Interviewer: The target is a DUF6966 domain-containing protein from Micromonospora: MKNNADRLHNLLLEVAYVLRIDEPRWSSSVAGLGRRLDEAGTDRHVRQRVVRDILGLYRHGMGGFQDVVLQRDGAVLPEQQQLDRLRSALFEESRRQLAGEPL

The starting binder is a nanobody, numbered sequentially: DVQLVESGGGLVQPGGSLRLSCAASGFTFSRYIMGWFRQAPGKEREFIGAITGLFGNTWYAYSEKGRFTISRDNSKNTLYLQMNSLRPEDTAVYYCAADKYSGLRPDAIEYWGQGTLVTVSS

Here is the predicted structure of the unmutated complex.
């Protein structure tokens, strides 16, 4: 059975990918979290810090990660539904992994 | 050793169909975004589409919508491209690519296949 690191890593990668064209700065930020998670390997302390930083994306106010809308010329792109699903899945998985770790 | 090996190319008549395969080894296939590119003589390498590992979401270049279908089988470490209604302008070398973090930019893609030639001609 694949461990939680594989699922979280894949979610980060997919979020970064869906953002790559229209939100390259957000894509780069998310990809950076994915690289840090890769580099952490099985180090629980480092991995937990990455998980907390992922959740930090969701604590921004107006104009933050949760408010990102993929659009061109004022029209929302079809990819928006995928971003919405991936963003929710990323939050849920990050919360699940943090709740399973001692504080 | 990472390898991406395309197969299934060849000569096909206009209006025909062809399925390309890309066999992957040497890396954890399910952790990579996979893509197809093509390059016609004298042209830049052109993005066709991509497929993600977790949800299997597909993304196509606007111009290829409706004729090409990308799929993957993570249990076989294989990427596929189904091409229908082929036209002479689809003649090119077709490449598979594997990447995590570059957004499938050609100059930053982590791994490329060797390519397979597709010729669409009567």
């Amino acid at each position: 059975m694949k461990n939680n690191a594989d699922r979280l890593h894949n979610l980060l990668l997919e979020v970064a990918y869906v953002l790559r064209i229209d939100e390259p700065r957000w894509s780069s930020s998310v990809a950076g979290l994915g690289r840090r998670l890769d580099e952490a390997g099985t180090d629980r302390h480092v991995r937990q810090r990455v998980v907390r930083d992922i959740l930090g994306l969701y604590r921004h106010g107006m104009g933050g990660f949760q408010d990102v809308v993929l659009q061109r010329d004022g029209a929302v792109l079809p990819e928006q539904q995928q971003l919405d699903r991936l963003r929710s899945a990323l939050f849920e998985e990050s919360r699940r992994q943090l709740a399973g770790e001692p504080l | 050793d990472v390898q991406l090996v395309e197969s299934g190319g060849g000569l096909v008549q206009p209006g025909g169909s062809l399925r390309l395969s890309c066999a992957a080894s040497g890396f954890t296939f399910s952790r990579y975004i996979m893509g197809w590119f093509r390059q016609a003589p004298g042209k830049e390498r052109e993005f066709i589409g991509a497929i993600t590992g977790l949800f299997g979401n597909t993304w196509y270049a606007y111009s290829e919508k409706g004729r090409f279908t990308i799929s993957r089988d993570n249990s076989k470490n294989t990427l596929y491209l189904q091409m229908n209604s082929l036209r002479p302008e689809d003649t090119a070398v077709y490449y598979c690519a594997a990447d995590k973090y570059s957004g499938l930019r050609p100059d930053a893609i982590e791994y490329w296949g060797q390519g397979t030639l597709v010729t669409v001609s009567s």

Designer: Every structure and binding outcome here is a computational prediction, not a measurement.

Interviewer: Is the binder mutation L54->W, in CDR2, a gain or a loss for binding?

Designer: A predicted loss. L54 rests against target N10, and its backbone hydrogen-bonds to target E14. With tryptophan, no reliable binding pose emerges, perhaps because the ring is too bulky. The starting design remains the reference.

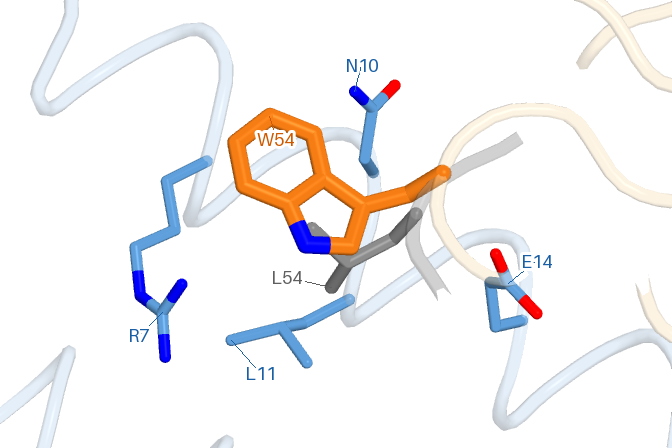
L54->W near target R7, N10, L11 and E14, with the old side chain gray, the new one orange and target residues blue. Dashes in these pictures mark polar contacts in a single prediction; the text follows the consensus of the predictions, so the two can differ.

Interviewer: Is G103->Y, in CDR3, bad news for binding?

Designer: Neither good nor bad, as modelled, so the reference stands. Glycine only grazes target Y17 and R20. Tyrosine lies against Y17 and hydrogen-bonds to its backbone, but binder I33 and Y101 lose packing, which may cancel the benefit.

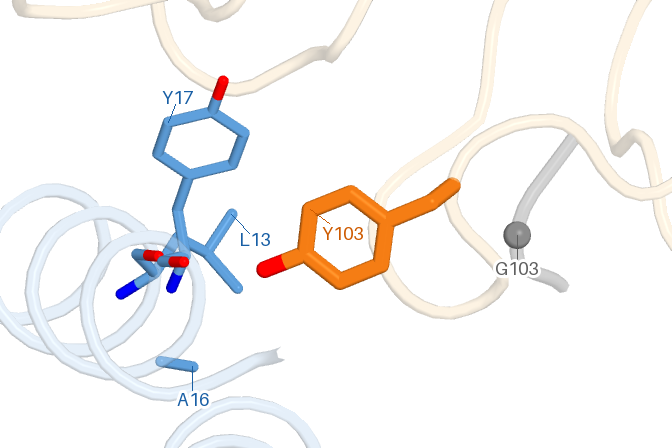
G103->Y near target L13, A16 and Y17, with the old binder overlaid on the new pose.

Interviewer: Is Y101->Q, also in CDR3, tolerated without loss of affinity?

Designer: No, predicted affinity falls. Y101 nestles among target L13, A31, G34 and R35, hydrogen-bonding to H9, D38 and the G34 backbone. The glutamine variant cannot be placed with confidence, suggesting that a flexible amide cannot replace the ring's packing.

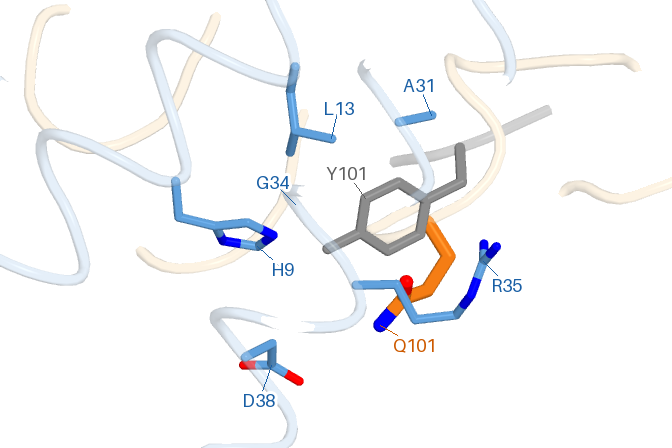
Y101->Q among target H9, L13, A31, G34, R35 and D38.

Interviewer: How does L104->I affect the bound state?

Designer: It is destabilised in the prediction. This CDR3 leucine leans on target Y17. Isoleucine is similarly hydrophobic yet gives no convincing complex, so shape probably matters.

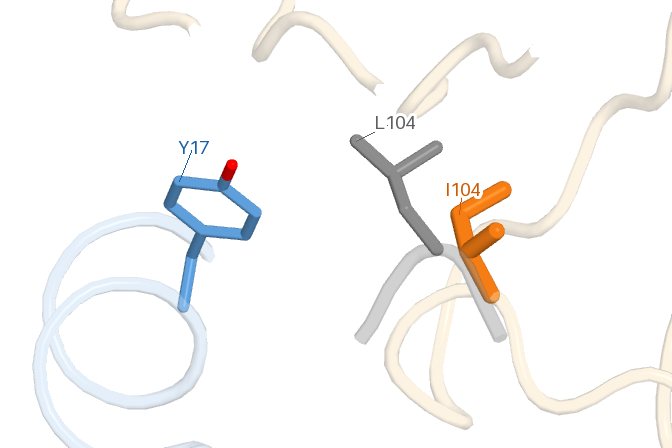
L104->I beside target Y17.

Interviewer: Is Y32->M, in CDR1, a gain or a loss?

Designer: A computed loss, with no dependable pose. Y32 only brushes target L13, so its contacts don't explain the result.

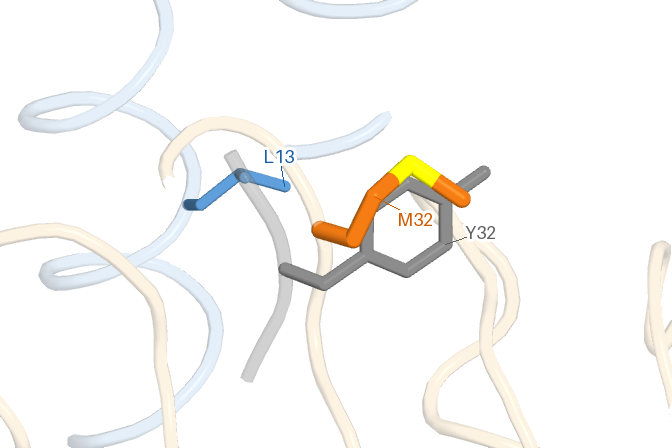
Y32->M beside target L13.

Interviewer: Is L54->K bad news for binding?

Designer: Yes, the prediction says so. Leucine's fit against target N10 gives way to an uncertain pose. Since both lysine and tryptophan fare worse, this spot may prefer a medium-sized nonpolar side chain.

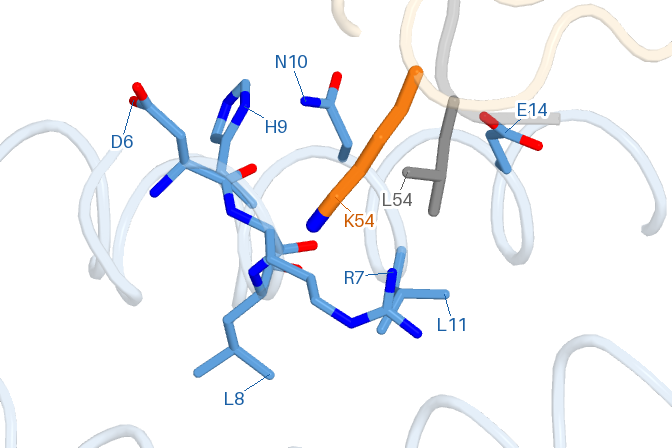
L54->K near target R7, N10, L11 and E14, with the variant overlaid on the earlier pose.

Interviewer: Is R31->K, in CDR1, tolerated?

Designer: No, affinity is expected to drop. R31 forms salt bridges with target D6 and D38 and hydrogen-bonds to H9. Lysine keeps the charge but yields no trustworthy pose. Arginine's broad guanidinium group is probably needed to engage these partners together.

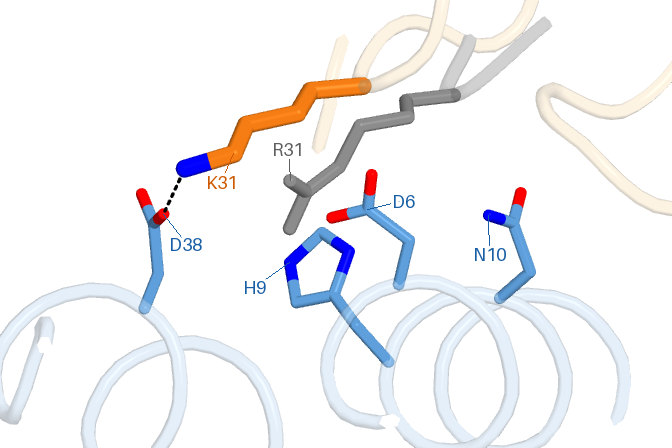
R31->K near target D6, H9, N10 and D38.

Interviewer: What does G53->N, in CDR2, do to the bound state?

Designer: Its modelled stability is about the same. Glycine scarcely reaches target E14, while asparagine settles against target N10. However, binder R31 loses its hydrogen bond to target H9, possibly an even trade. Glycine stays.

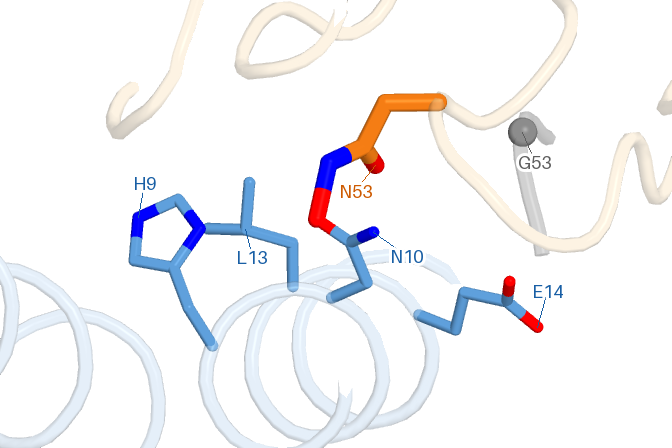
G53->N near target H9, N10, L13 and E14.

Interviewer: Does L104->V count as a gain or a loss?

Designer: A loss in predicted binding. Where leucine meets target Y17, valine leaves the pose unresolved. Valine and isoleucine both branch next to the backbone, which may suit this position poorly.

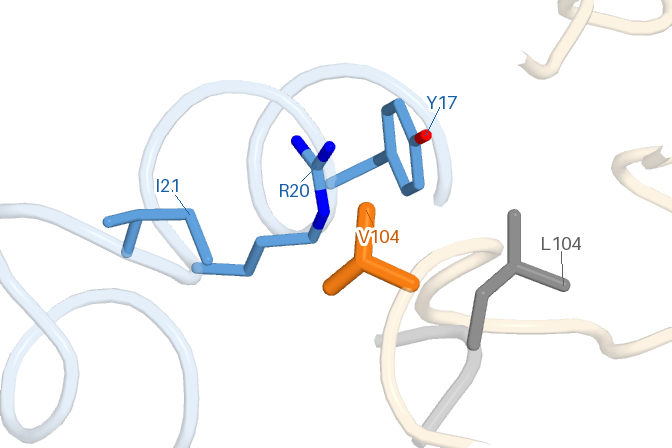
L104->V near target Y17, R20 and I21, with the variant overlaid on the earlier pose.

Interviewer: Is G103->L bad news?

Designer: No, it's good news for predicted binding. Leucine covers target A16 and Y17, where glycine offers almost nothing. Burying that surface plausibly outweighs the packing lost between binder I33 and target L13, and between binder Y101 and target A31. This variant becomes the reference.

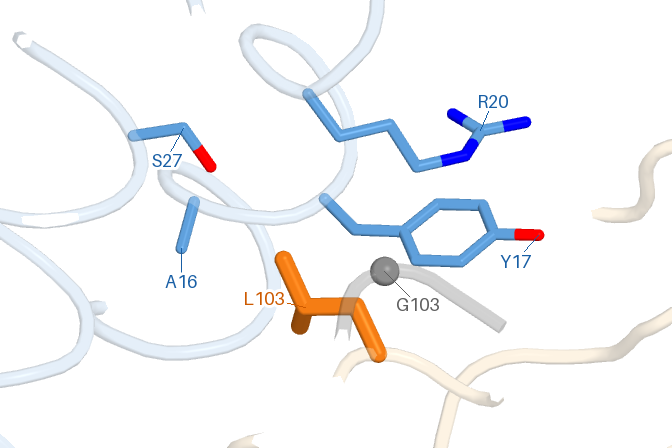
G103->L near target A16, Y17, R20 and S27.

Interviewer: On that reference, is Y101->F tolerated?

Designer: Yes, and predicted affinity improves greatly. Removing the hydroxyl gives up hydrogen bonds to target D38 and the G34 backbone. The ring keeps target L13, G34 and R35 and adds H9, L12 and A31, while a backbone hydrogen bond forms with R35. Binder I33 also regains target L13. The ring probably sits more snugly without a polar tip. F101 joins L103 in the reference.

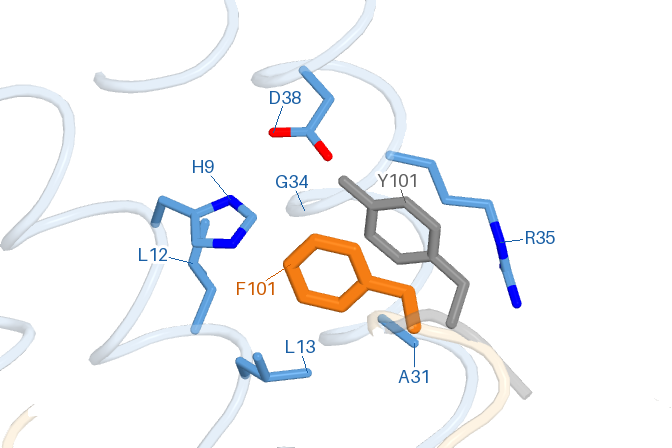
Y101->F among target H9, L12, L13, A31, G34, R35 and D38.

Interviewer: How would you characterise the effect of L103->F on the bound state?

Designer: It is strongly destabilised in the model. Phenylalanine still touches target A16 and Y17, but binder I33 and A50 lose Y17, and binder W59 loses target V18. Tyrosine here also costs I33 its packing, so aromatic rings may disturb the cluster around Y17. Leucine stays.

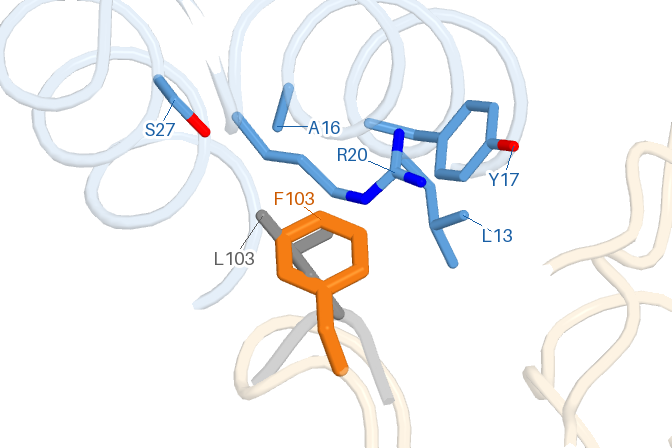
L103->F near target L13, A16, Y17, R20 and S27.

Interviewer: Is F55->R, in CDR2, a gain or a loss?

Designer: A large predicted loss. F55 lies against target L11, E14 and L86, with a backbone hydrogen bond to E14. Arginine produces no credible pose, and its charge is probably a poor match for those leucines.

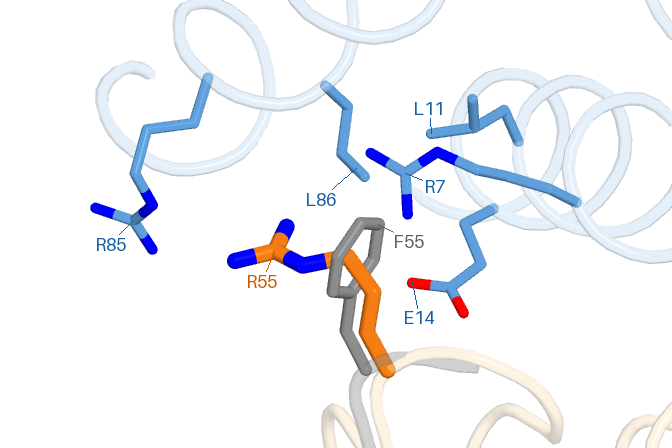
F55->R near target R7, L11, E14, R85 and L86, with the variant overlaid on the earlier pose.

Interviewer: Is I33->T, in CDR1, bad news for binding?

Designer: Yes, very bad news, as computed. I33 spans target L13 and Y17, and with threonine the binder's placement becomes uncertain. A smaller, polar side chain likely covers this hydrophobic patch poorly.

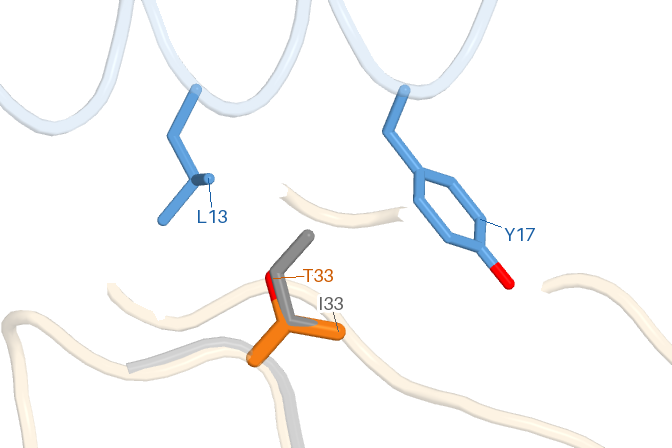
I33->T near target L13 and Y17, with the variant overlaid on the earlier pose.

Interviewer: Is G53->T tolerated without loss of affinity?

Designer: Yes, with predicted affinity essentially unchanged. Unlike glycine, threonine contacts target N10 and hydrogen-bonds to target E14 through both backbone and side chain. Binder T52 and L54 gain packing, while F55 loses its packing against E14. The new bonds may merely repay the cost of displacing water. The reference keeps glycine.

Interviewer: Take the round preceding that one, G53->Y. What happens to the bound state?

Designer: It is predicted to be greatly destabilised. Tyrosine adds a backbone hydrogen bond to target E14 but no ring packing, and binder R31 loses packing against target D6. These small shifts don't explain so large a drop, though bulk may strain the loop.

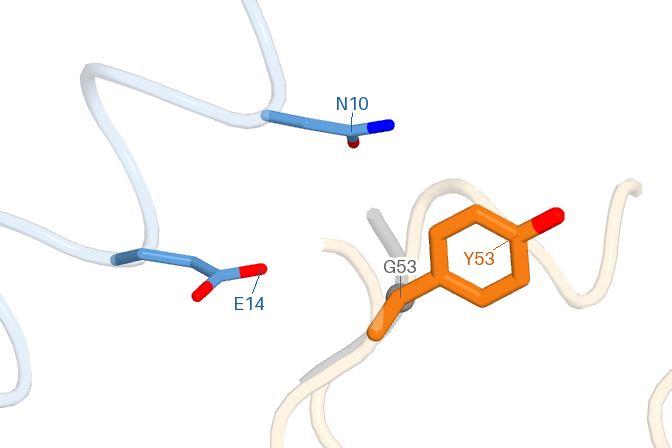
G53->Y near target N10 and E14.

Interviewer: Returning to G53->T, how does it compare with the other mutations there?

Designer: Like asparagine, threonine leaves computed binding about level, and both rest against target N10. Position 53 seems to have room for a modest side chain, but not a large ring.

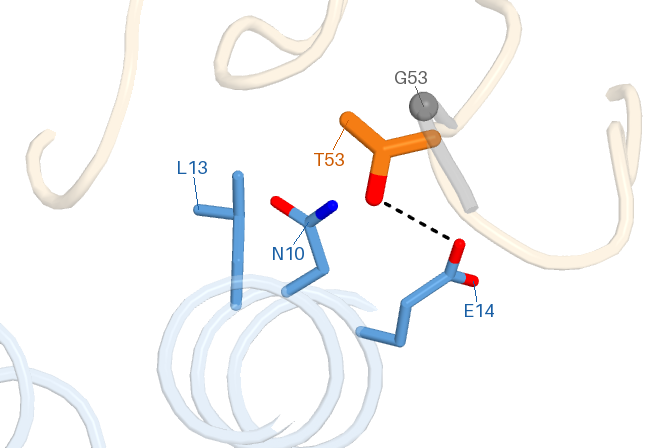
G53->T near target N10, L13 and E14.

Interviewer: Is N57->Y, in CDR2, a gain or a loss?

Designer: A predicted gain. Asparagine hydrogen-bonds to target E14 and touches Q82. Tyrosine gives up that bond but lies across target Q82 and L86. Binder G53 gains a backbone hydrogen bond to E14, while binder F55 loses packing against target L11 and E14. The added cover over L86 plausibly pays off, with E14 still well supplied with partners. The mutation is kept.

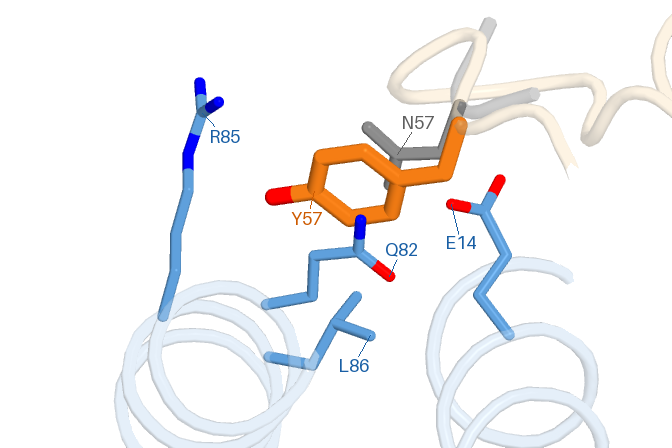
N57->Y near target E14, Q82, R85 and L86.

Interviewer: Which design is best overall?

Designer: The one carrying N57->Y/Y101->F/G103->L, which has a confidently modelled interface and is predicted to bind far better than the start: DVQLVESGGGLVQPGGSLRLSCAASGFTFSRYIMGWFRQAPGKEREFIGAITGLFGYTWYAYSEKGRFTISRDNSKNTLYLQMNSLRPEDTAVYYCAADKFSLLRPDAIEYWGQGTLVTVSS

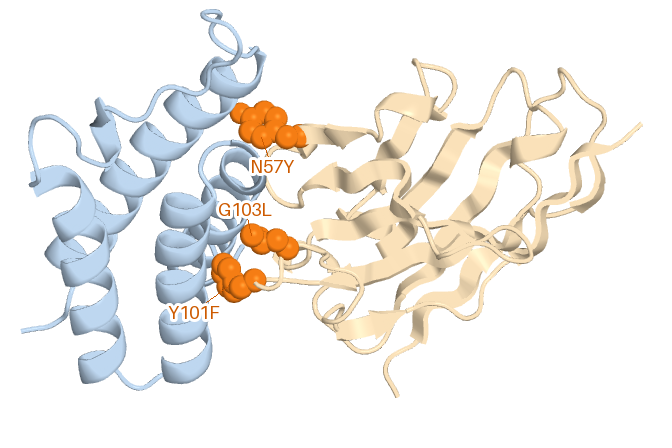
The final complex, with the target pale blue, the binder pale orange and the side chains that differ from the start as orange spheres.

Interviewer: What does this target want from a binder?

Designer: The predictions favor well-fitted hydrophobic side chains against its helices, flanked by polar anchors. At binder position 101, they prefer phenylalanine for the pocket lined by target L12, L13, A31 and G34. Around target Y17, they favor binder I33 and leucines at 103 and 104, alongside A50 and W59, which are untested. Near target L86, they favor aromatic rings at binder positions 55 and 57.

For the anchors, they favor binder R31 bridging target D6 and D38, and a CDR2 that retains L54 and offers backbone hydrogen bonds to target E14.

On the binder, they argue against the aromatic rings tried at 53, 54 and 103, the polar or charged replacements at 33, 54, 55 and 101, and branching next to the backbone at 104. Even conservative swaps, such as lysine for R31 or isoleucine for L104, cost predicted binding.